# Reshaping a minibinder on the sheet of an NTF2-related export protein

The surface covered on the target, an NTF2-related export protein, had two parts: the exposed edge of an N-terminal strand, and a partly hydrophobic sheet face bordered by helices. The 64-residue minibinder paired its fifth strand with that edge and laid its other strands across the face and its border.

Target sequence: MARFQFEVAKMSSADLKLQLEQAVLAGKEFHKLYYEKFDKRRNMLNKLYMDSATMVWNGNPLQGCEAILKFLDQLPTSEHTIDSLDCQPIPSVVTQGQTSLMVIVGGRVKFEGTKETFTFTENFMLTTQGGVWKIASDCFRYQE

Starting binder: MRRRYRIRRFRLPFNGEEMLVAIIYDEDGNLVAIILDLDDELYLILYQEDEDGEVTVIVFRYTR

This is the structural model for those sequences.
């Protein structure tokens, strides 16, 4: 049976603005680190993924950090250029109290051995683990 | 006059399923709403600021 439920919470506009600004800063720092490692030290990406992380890469599902890293390592050397970034916390009511962040990246990537530059989107869900943001889920797609 | 909202739509793997996400901003870039669409549940999170500078966060959950 379909059911509607709602909850209401209040906070100051200043508190919300601060929370959102902190999310944007975390997303900015994360995405810079991620693509730097991807392009220059790809083997070190394992430190950014949770062991249980999932990824969908152009529709191909990958389960677990090992599978993800094995797949990414097979891709040619790359150069990412980031054009857009959106970051929003996921409301805690949805994550049952976990501190989680959505990071939505738009940009272009060029792989060595090709002349084409691909437009892409990549969407991350990050969760803090011991004060460190790690990737819980990742969805990468070429645009078009 | 009322204008378009800016909407960012994307997908994320979540709890063994695909979550469809929409993030909605007003013309000034303020967060207005987040929609999370899962197989059995739909969340609508609204952010409403009053004249006193207090934000009311309303979370609707619809279970299919």

At the start, binder strand 5 made backbone hydrogen bonds with alternate target residues from R3 to S13. Binder F10, L12 and V21 gathered around target M102, binder R6 and R8 formed salt bridges with target D86, and strands 3 and 4 met target P91 and V94. All structures and binding effects described here were predicted by computation, and none was measured.

## 1. R6E

The R6E mutant scored below the starting design and was set aside. On binder strand 1, R6 had formed a salt bridge with target D86, and with glutamate there the binder could not be placed reliably. The likely cause was the exchange of an attraction for a repulsion between carboxylates.

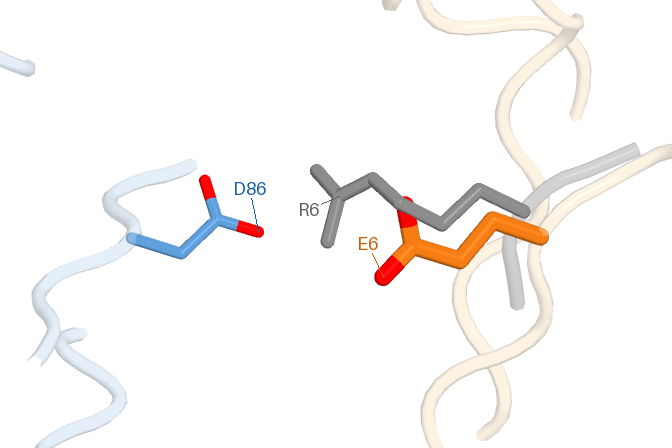
R6E beside target D86, with the old side chain in gray, the new one in orange and the target in blue. Each close-up shows one of several predicted models, with close polar atoms joined by dashes; a bond that most other predictions lack is treated as absent in the text.

## 2. P13R/G53D

P13R/G53D was predicted to improve binding and became the working design. On strand 1, R13 kept proline's backbone hydrogen bond to target S137 and its contact with C139, while trading D138 for V56. On strand 5, D53 preserved the backbone pairing with target S13 and added a further hydrogen bond to it. Arginine's reach or the added bond could have helped, despite lost packing of binder L12 with target M125 and binder E54 with target K10.

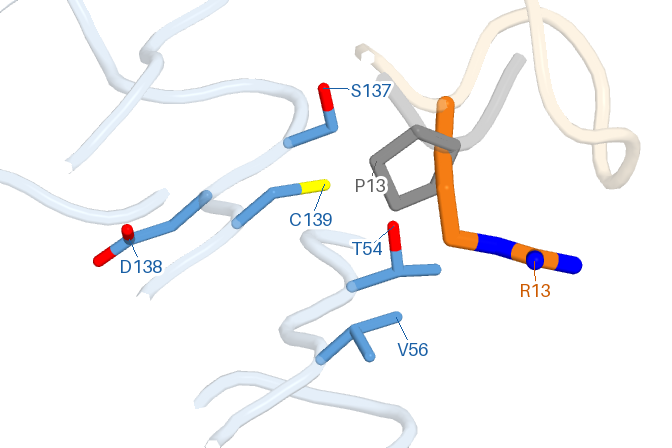
P13R with target T54, V56, S137, D138 and C139.

## 3. F14T/F60S/R61K

Predicted affinity was far lower for F14T/F60S/R61K, and the working design stood. On strand 1, F14 had covered target V94, T95 and M125; on strand 5, F60 had rested on target F6 and R61 had paired with target Q5. The mutant gave no dependable bound structure. Replacing both rings with small polar groups probably cost more than the conservative lysine substitution, though the effects were not separated.

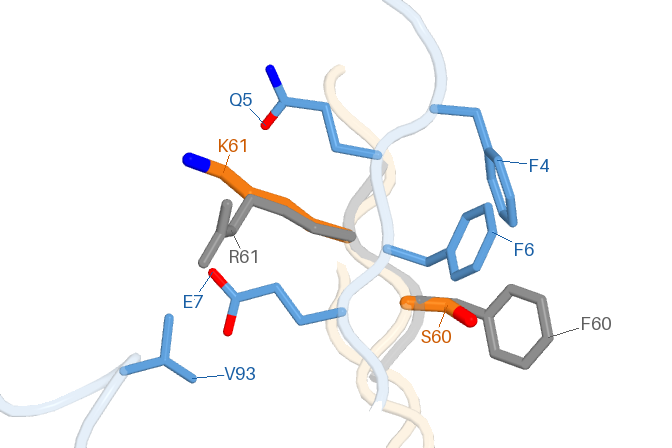
R61K and F60S with target F4, Q5, F6, E7 and V93.

## 4. R8Y/Y62L

R8Y/Y62L came out behind in the prediction and was dropped. On strand 1, Y8 replaced the salt bridge to target D86 with a hydrogen bond and packing. Near the end of strand 5, Y62 had lain against target A2 and F4, whereas the smaller leucine only grazed A2 and R3. Binder R11 also lost its backbone hydrogen bond to target N123, so the cost could have arisen at either site.

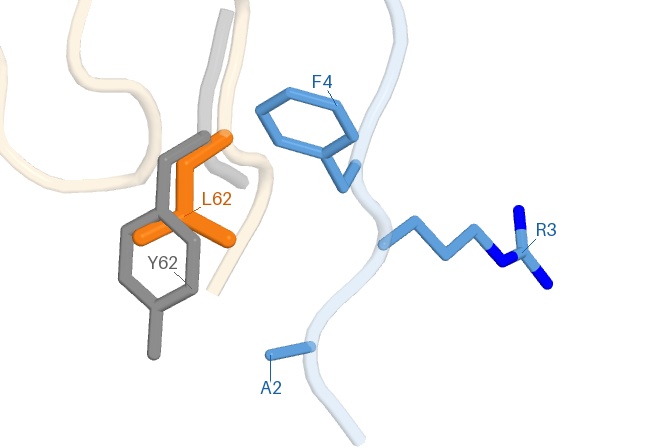
Y62L with target A2, R3 and F4.

## 5. I45V/E54Q

I45V/E54Q scored above the working design and replaced it. V45 on strand 4 met target P91 as isoleucine had, and Q54 on strand 5 only brushed target K10 through S13, like the glutamate before it. Elsewhere, binder F60 gained contact with target F4 while binder F14 left target V94. These shifts offered no clear explanation for the gain.

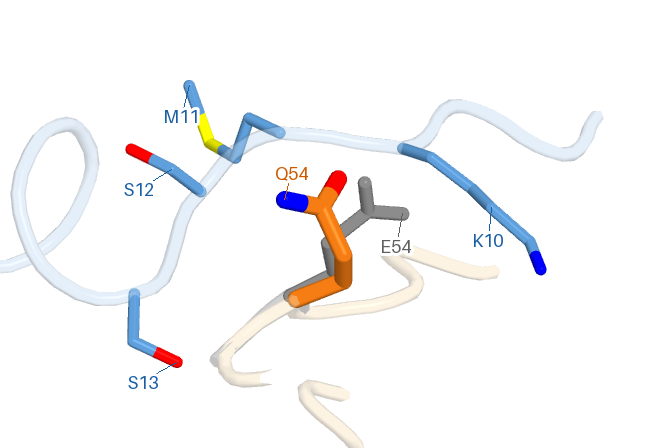
E54Q with target K10, M11, S12 and S13.

## 6. L31I/Q54E

L31I/Q54E was expected to reduce affinity sharply and was not kept. In a binder loop, I31 still touched target L20 and Q88, and position 54 remained peripheral. However, binder F10 lost contact with target N123, and binder I23 with target M102. Isoleucine branches closer to the backbone than leucine and may have disturbed nearby packing, but the restored charge at 54 could also have contributed.

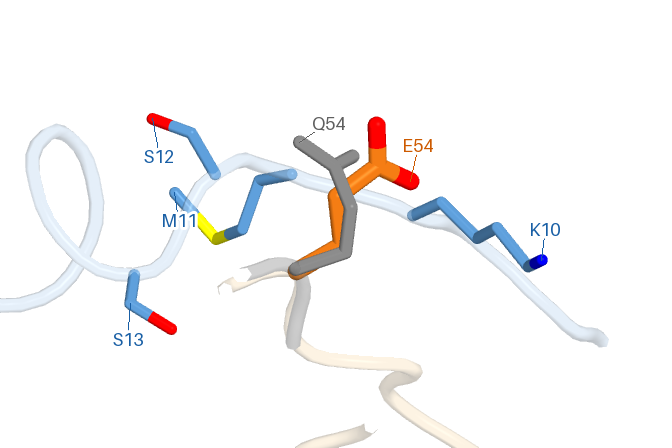
Q54E alongside target K10 through S13.

## 7. I23H/Y62Q

With I23H/Y62Q, the binder scored far below the working design, which was retained. I23 on strand 2 had sat against target Q88 and M102, and binder Y62 against target A2 and F4. No trustworthy complex emerged for the mutant. Both mutations put more polar groups at packing positions, where the cost of shedding water may have gone unrepaid.

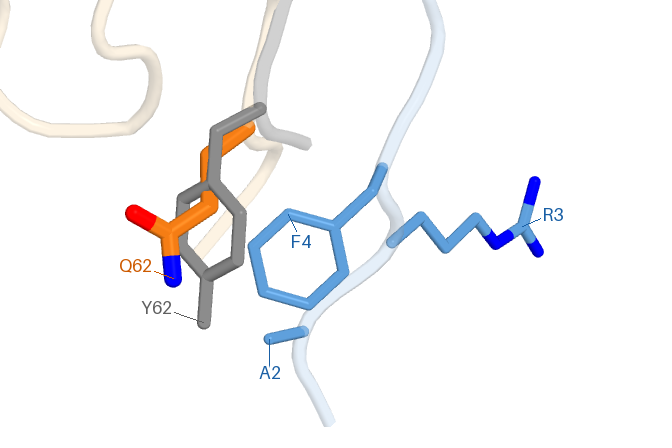
Y62Q with target A2, R3 and F4.

## 8. G16N/Q54E

G16N/Q54E left predicted affinity essentially unchanged and was not adopted. Binder G16, in a loop, had no persistent target contact, and asparagine only skimmed target T54 and Q63. Binder E54 stayed as loosely engaged as glutamine. Unless the two mutations offset each other, Q54E cost little, which pointed to L31I as the larger liability in mutant 6.

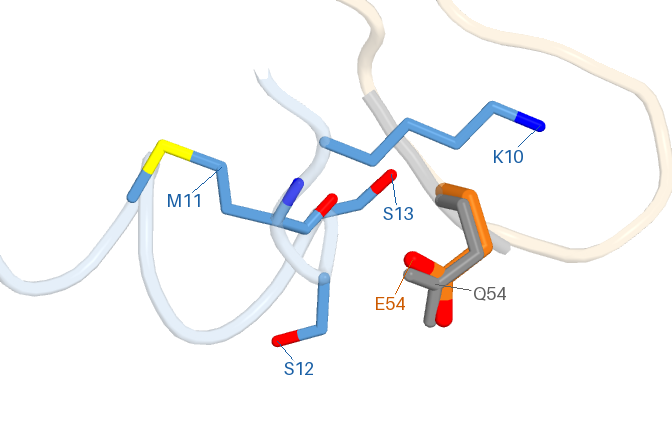
Q54E next to target K10, M11, S12 and S13.

## 9. L31I/V59M

The L31I/V59M mutant was predicted to impair binding severely and was discarded. On strand 5, M59 kept the backbone pairing with target E7 and the contact with V93, and added packing against E7. Binder I31 again met target L20 and Q88, and binder I23 again lost target M102; binder F60 also left target F4. A second large drop strengthened the case against L31I, although it was never tested alone.

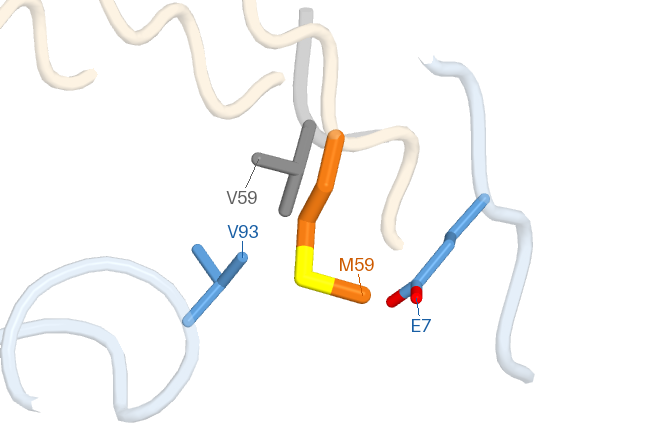
V59M with target E7 and V93.

## 10. L31S/Q54I

Predicted affinity was lower with L31S/Q54I, so neither mutation was kept. Binder S31 hydrogen-bonded to target Q88 but gave up leucine's packing against L20 and Q88, while binder Y25 lost its own hydrogen bond to Q88. Binder I54 gained contact with target K10. Serine was probably too small and polar to fill leucine's place, and the new contacts apparently did not compensate.

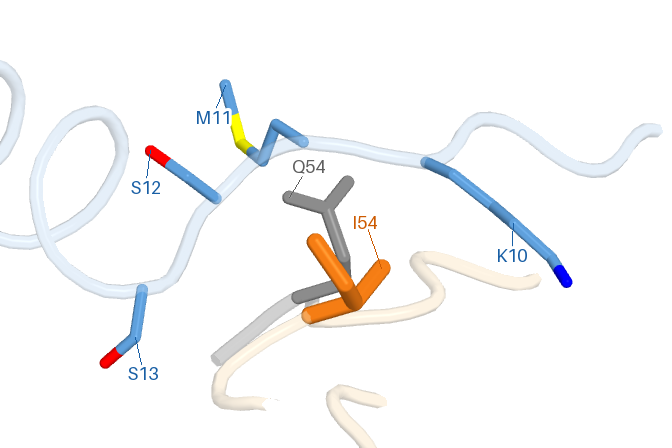
Q54I with target K10 through S13.

## 11. D53H/V59G

D53H/V59G came out far behind in the prediction and went no further. Both strand 5 positions kept their backbone pairing, but H53 lacked the additional hydrogen bond to target S13, and G59 had no side chain to reach target V93. Glycine also tends to destabilize strands. Whichever mutation dominated, backbone pairing alone seemed insufficient along this edge.

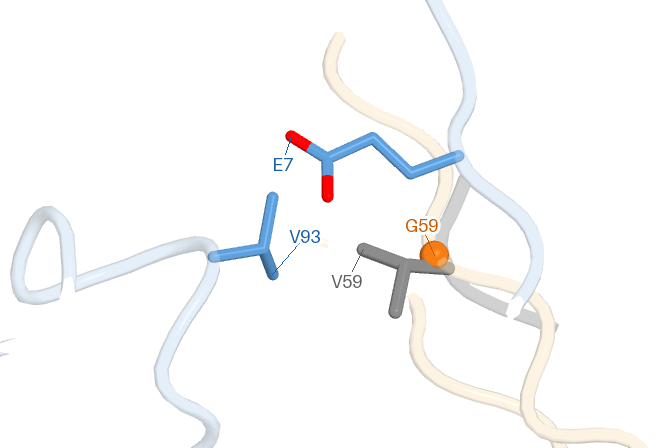
V59G with target E7 and V93.

## 12. L12F/D37V

L12F/D37V scored far below the working design and was set aside. On strand 1, F12 added target F124 and M125 to leucine's contacts with M102 and N123, while position 37 on strand 3 had no lasting target contact in either form. Meanwhile, binder R8, R13 and I23 lost packing against target D86, C139 and M102, respectively. The ring may have crowded its neighbours, or D37V may have affected the binder's own structure.

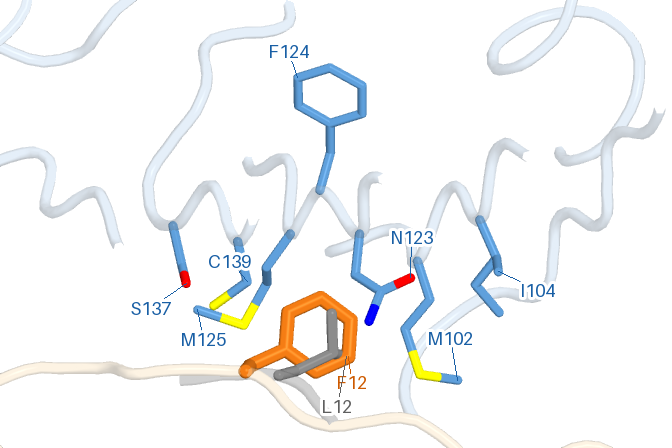
L12F with target M102, I104, N123, F124, M125, S137 and C139.

## 13. R8V/I34L/L38Y

R8V/I34L/L38Y was expected to enhance affinity, and all three mutations were carried forward. Binder V8 still touched target D86 without a salt bridge, so that charge pair appeared dispensable here. On strand 3, L34 kept isoleucine's contacts with target P91 and M102, and Y38 came lightly against target V94 and Q96, where leucine had made no steady contact. Binder F14 also reached target Q98, but no single change clearly accounted for the gain.

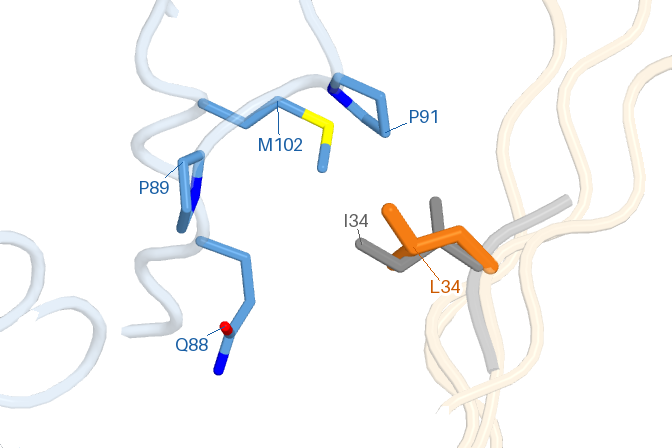
I34L with target Q88, P89, P91 and M102.

## 14. I23L/E27D/Q54E

For I23L/E27D/Q54E, predicted affinity was much lower, and the working design stayed. Binder L23 kept target Q88 but lost M102, binder E54 drew back from target K10 and S12, and loop position 27 remained outside the interface. Binder L31 and V45 also lost target L20 and P91, respectively. Since Q54E had seemed tolerable in mutant 8, the altered shape at 23 was the likeliest cause.

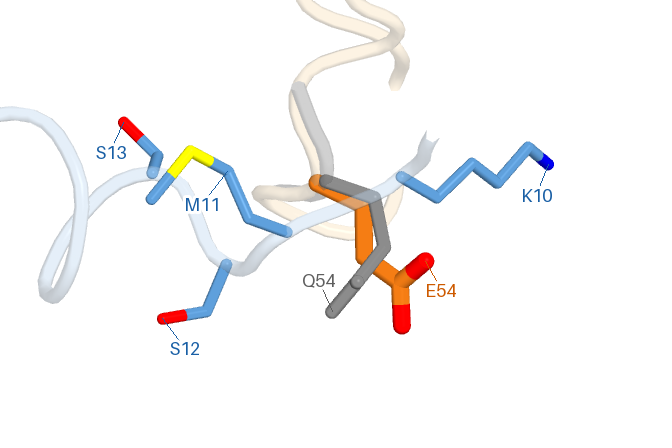
Q54E beside target K10, M11, S12 and S13.

## 15. L36F

L36F came out ahead in the prediction and entered the working design. Leucine at this strand 3 position had packed only against target V94, whereas phenylalanine spanned target I90, P91, V94 and M102. Binder Y43 gained target V93 as well. Here the credit belonged to one mutation, whose broad ring presumably filled a hydrophobic space between the target's short helix and sheet.

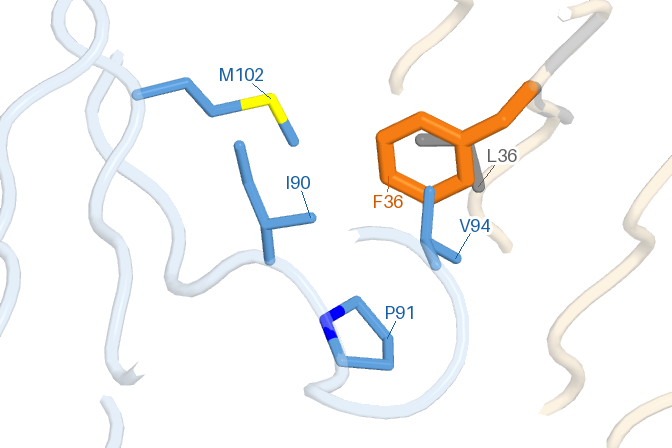
L36F with target I90, P91, V94 and M102.

## 16. F36R/D53V/F60L

F36R/D53V/F60L was predicted to impair binding greatly and was rejected. Its position on the target was uncertain, leaving only the old contacts as a guide. F36R brought a charge to the hydrophobic patch around target P91, D53V removed the aspartate beside target S13, and F60L took a ring away from target F4 and F6. Burying arginine seemed especially costly, but all three could have contributed.

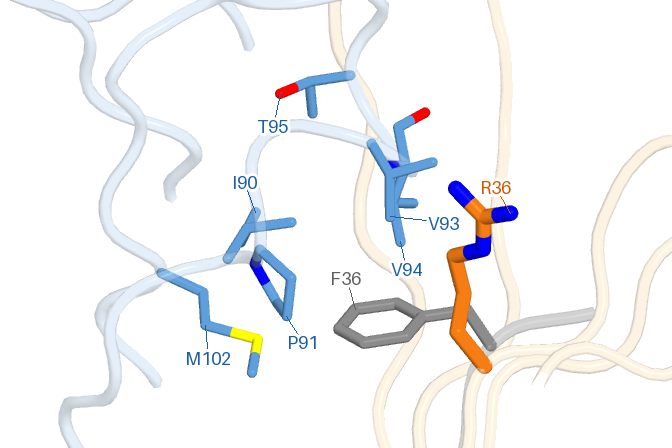
F36R, laid onto the earlier design's pose, with target I90, P91, V93, V94, T95 and M102.

## 17. R11S

R11S scored about level with the working design, and arginine was retained. Serine made the same backbone hydrogen bond from strand 1 to target N123. Because that contact survived the loss of a long, charged side chain, the arginine itself probably contributed little.

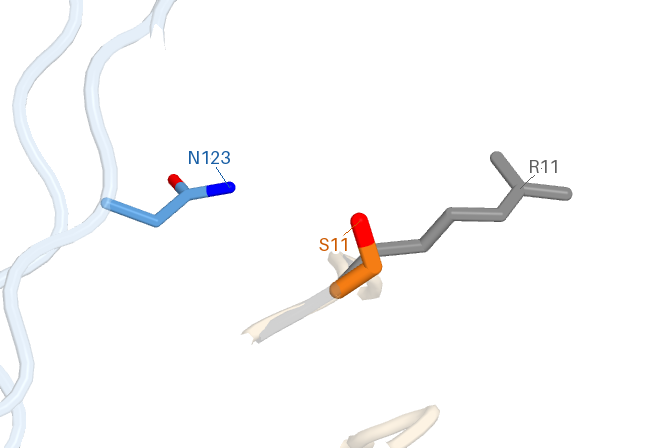
R11S with target N123.

## 18. Y25W/L31T

Y25W/L31T was expected to reduce affinity and was not taken up. On strand 2, Y25 had hydrogen-bonded to target D86 and Q88; tryptophan, lacking the hydroxyl, simply leaned on D86. Binder T31 touched and hydrogen-bonded to target Q88 but no longer reached L20. Either loss may have mattered, as may the broken backbone hydrogen bond from binder R11 to target N123.

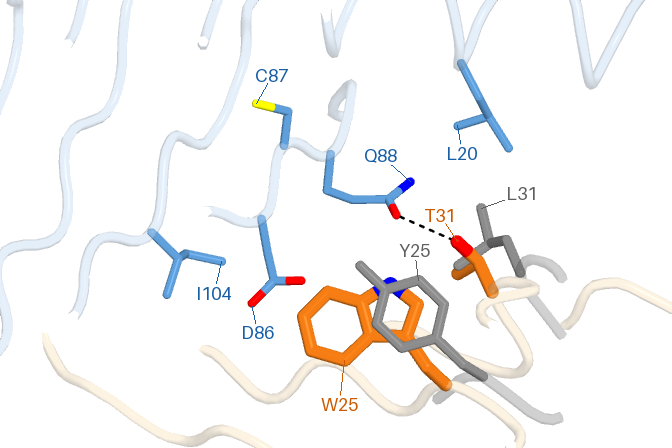
Y25W and L31T with target L20, D86, C87, Q88 and I104.

## What the predictions favor on this target

The best design was mutant 15, which carried R8V/P13R/I34L/L36F/L38Y/I45V/G53D/E54Q. It scored far above the start, with a confidently predicted interface.

Final binder: MRRRYRIVRFRLRFNGEEMLVAIIYDEDGNLVALIFDYDDELYLVLYQEDEDDQVTVIVFRYTR

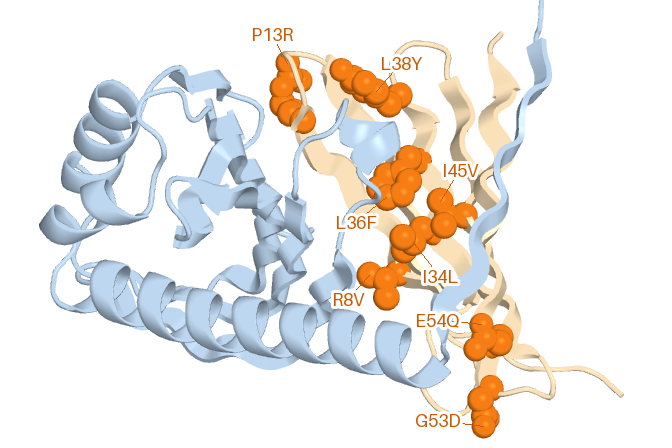
The final complex, with the target in pale blue, the binder in pale orange and side chains that differ from the start as orange spheres.

The predictions favored a closely fitted hydrophobic surface over target M102 and its surroundings, built from binder F10, L12, F14, V21, I23, L34 and F36. The clearest evidence was for phenylalanine at 36. Shape appeared to matter as much as hydrophobicity, since every mutant that replaced L12, I23 or L31 fell behind, though always with other mutations present.

At the polar rim, the favored binder had R6 to pair with target D86 and Y25 to hydrogen-bond with target D86 and Q88. Along the target's N-terminal strand, it combined backbone pairing with binder D53, a strand-forming V59, and aromatic F60 and Y62. Binder positions 8, 11 and probably 54 allowed more latitude, while R13 and V45 were supported only in combination with other mutations.

The predictions argued against an acidic residue facing target D86 and, less directly, against a charge at binder position 36, glycine in the pairing strand, and small or polar replacements for the interface aromatics. Even swaps between leucine and isoleucine at binder positions 23 and 31 accompanied large predicted losses.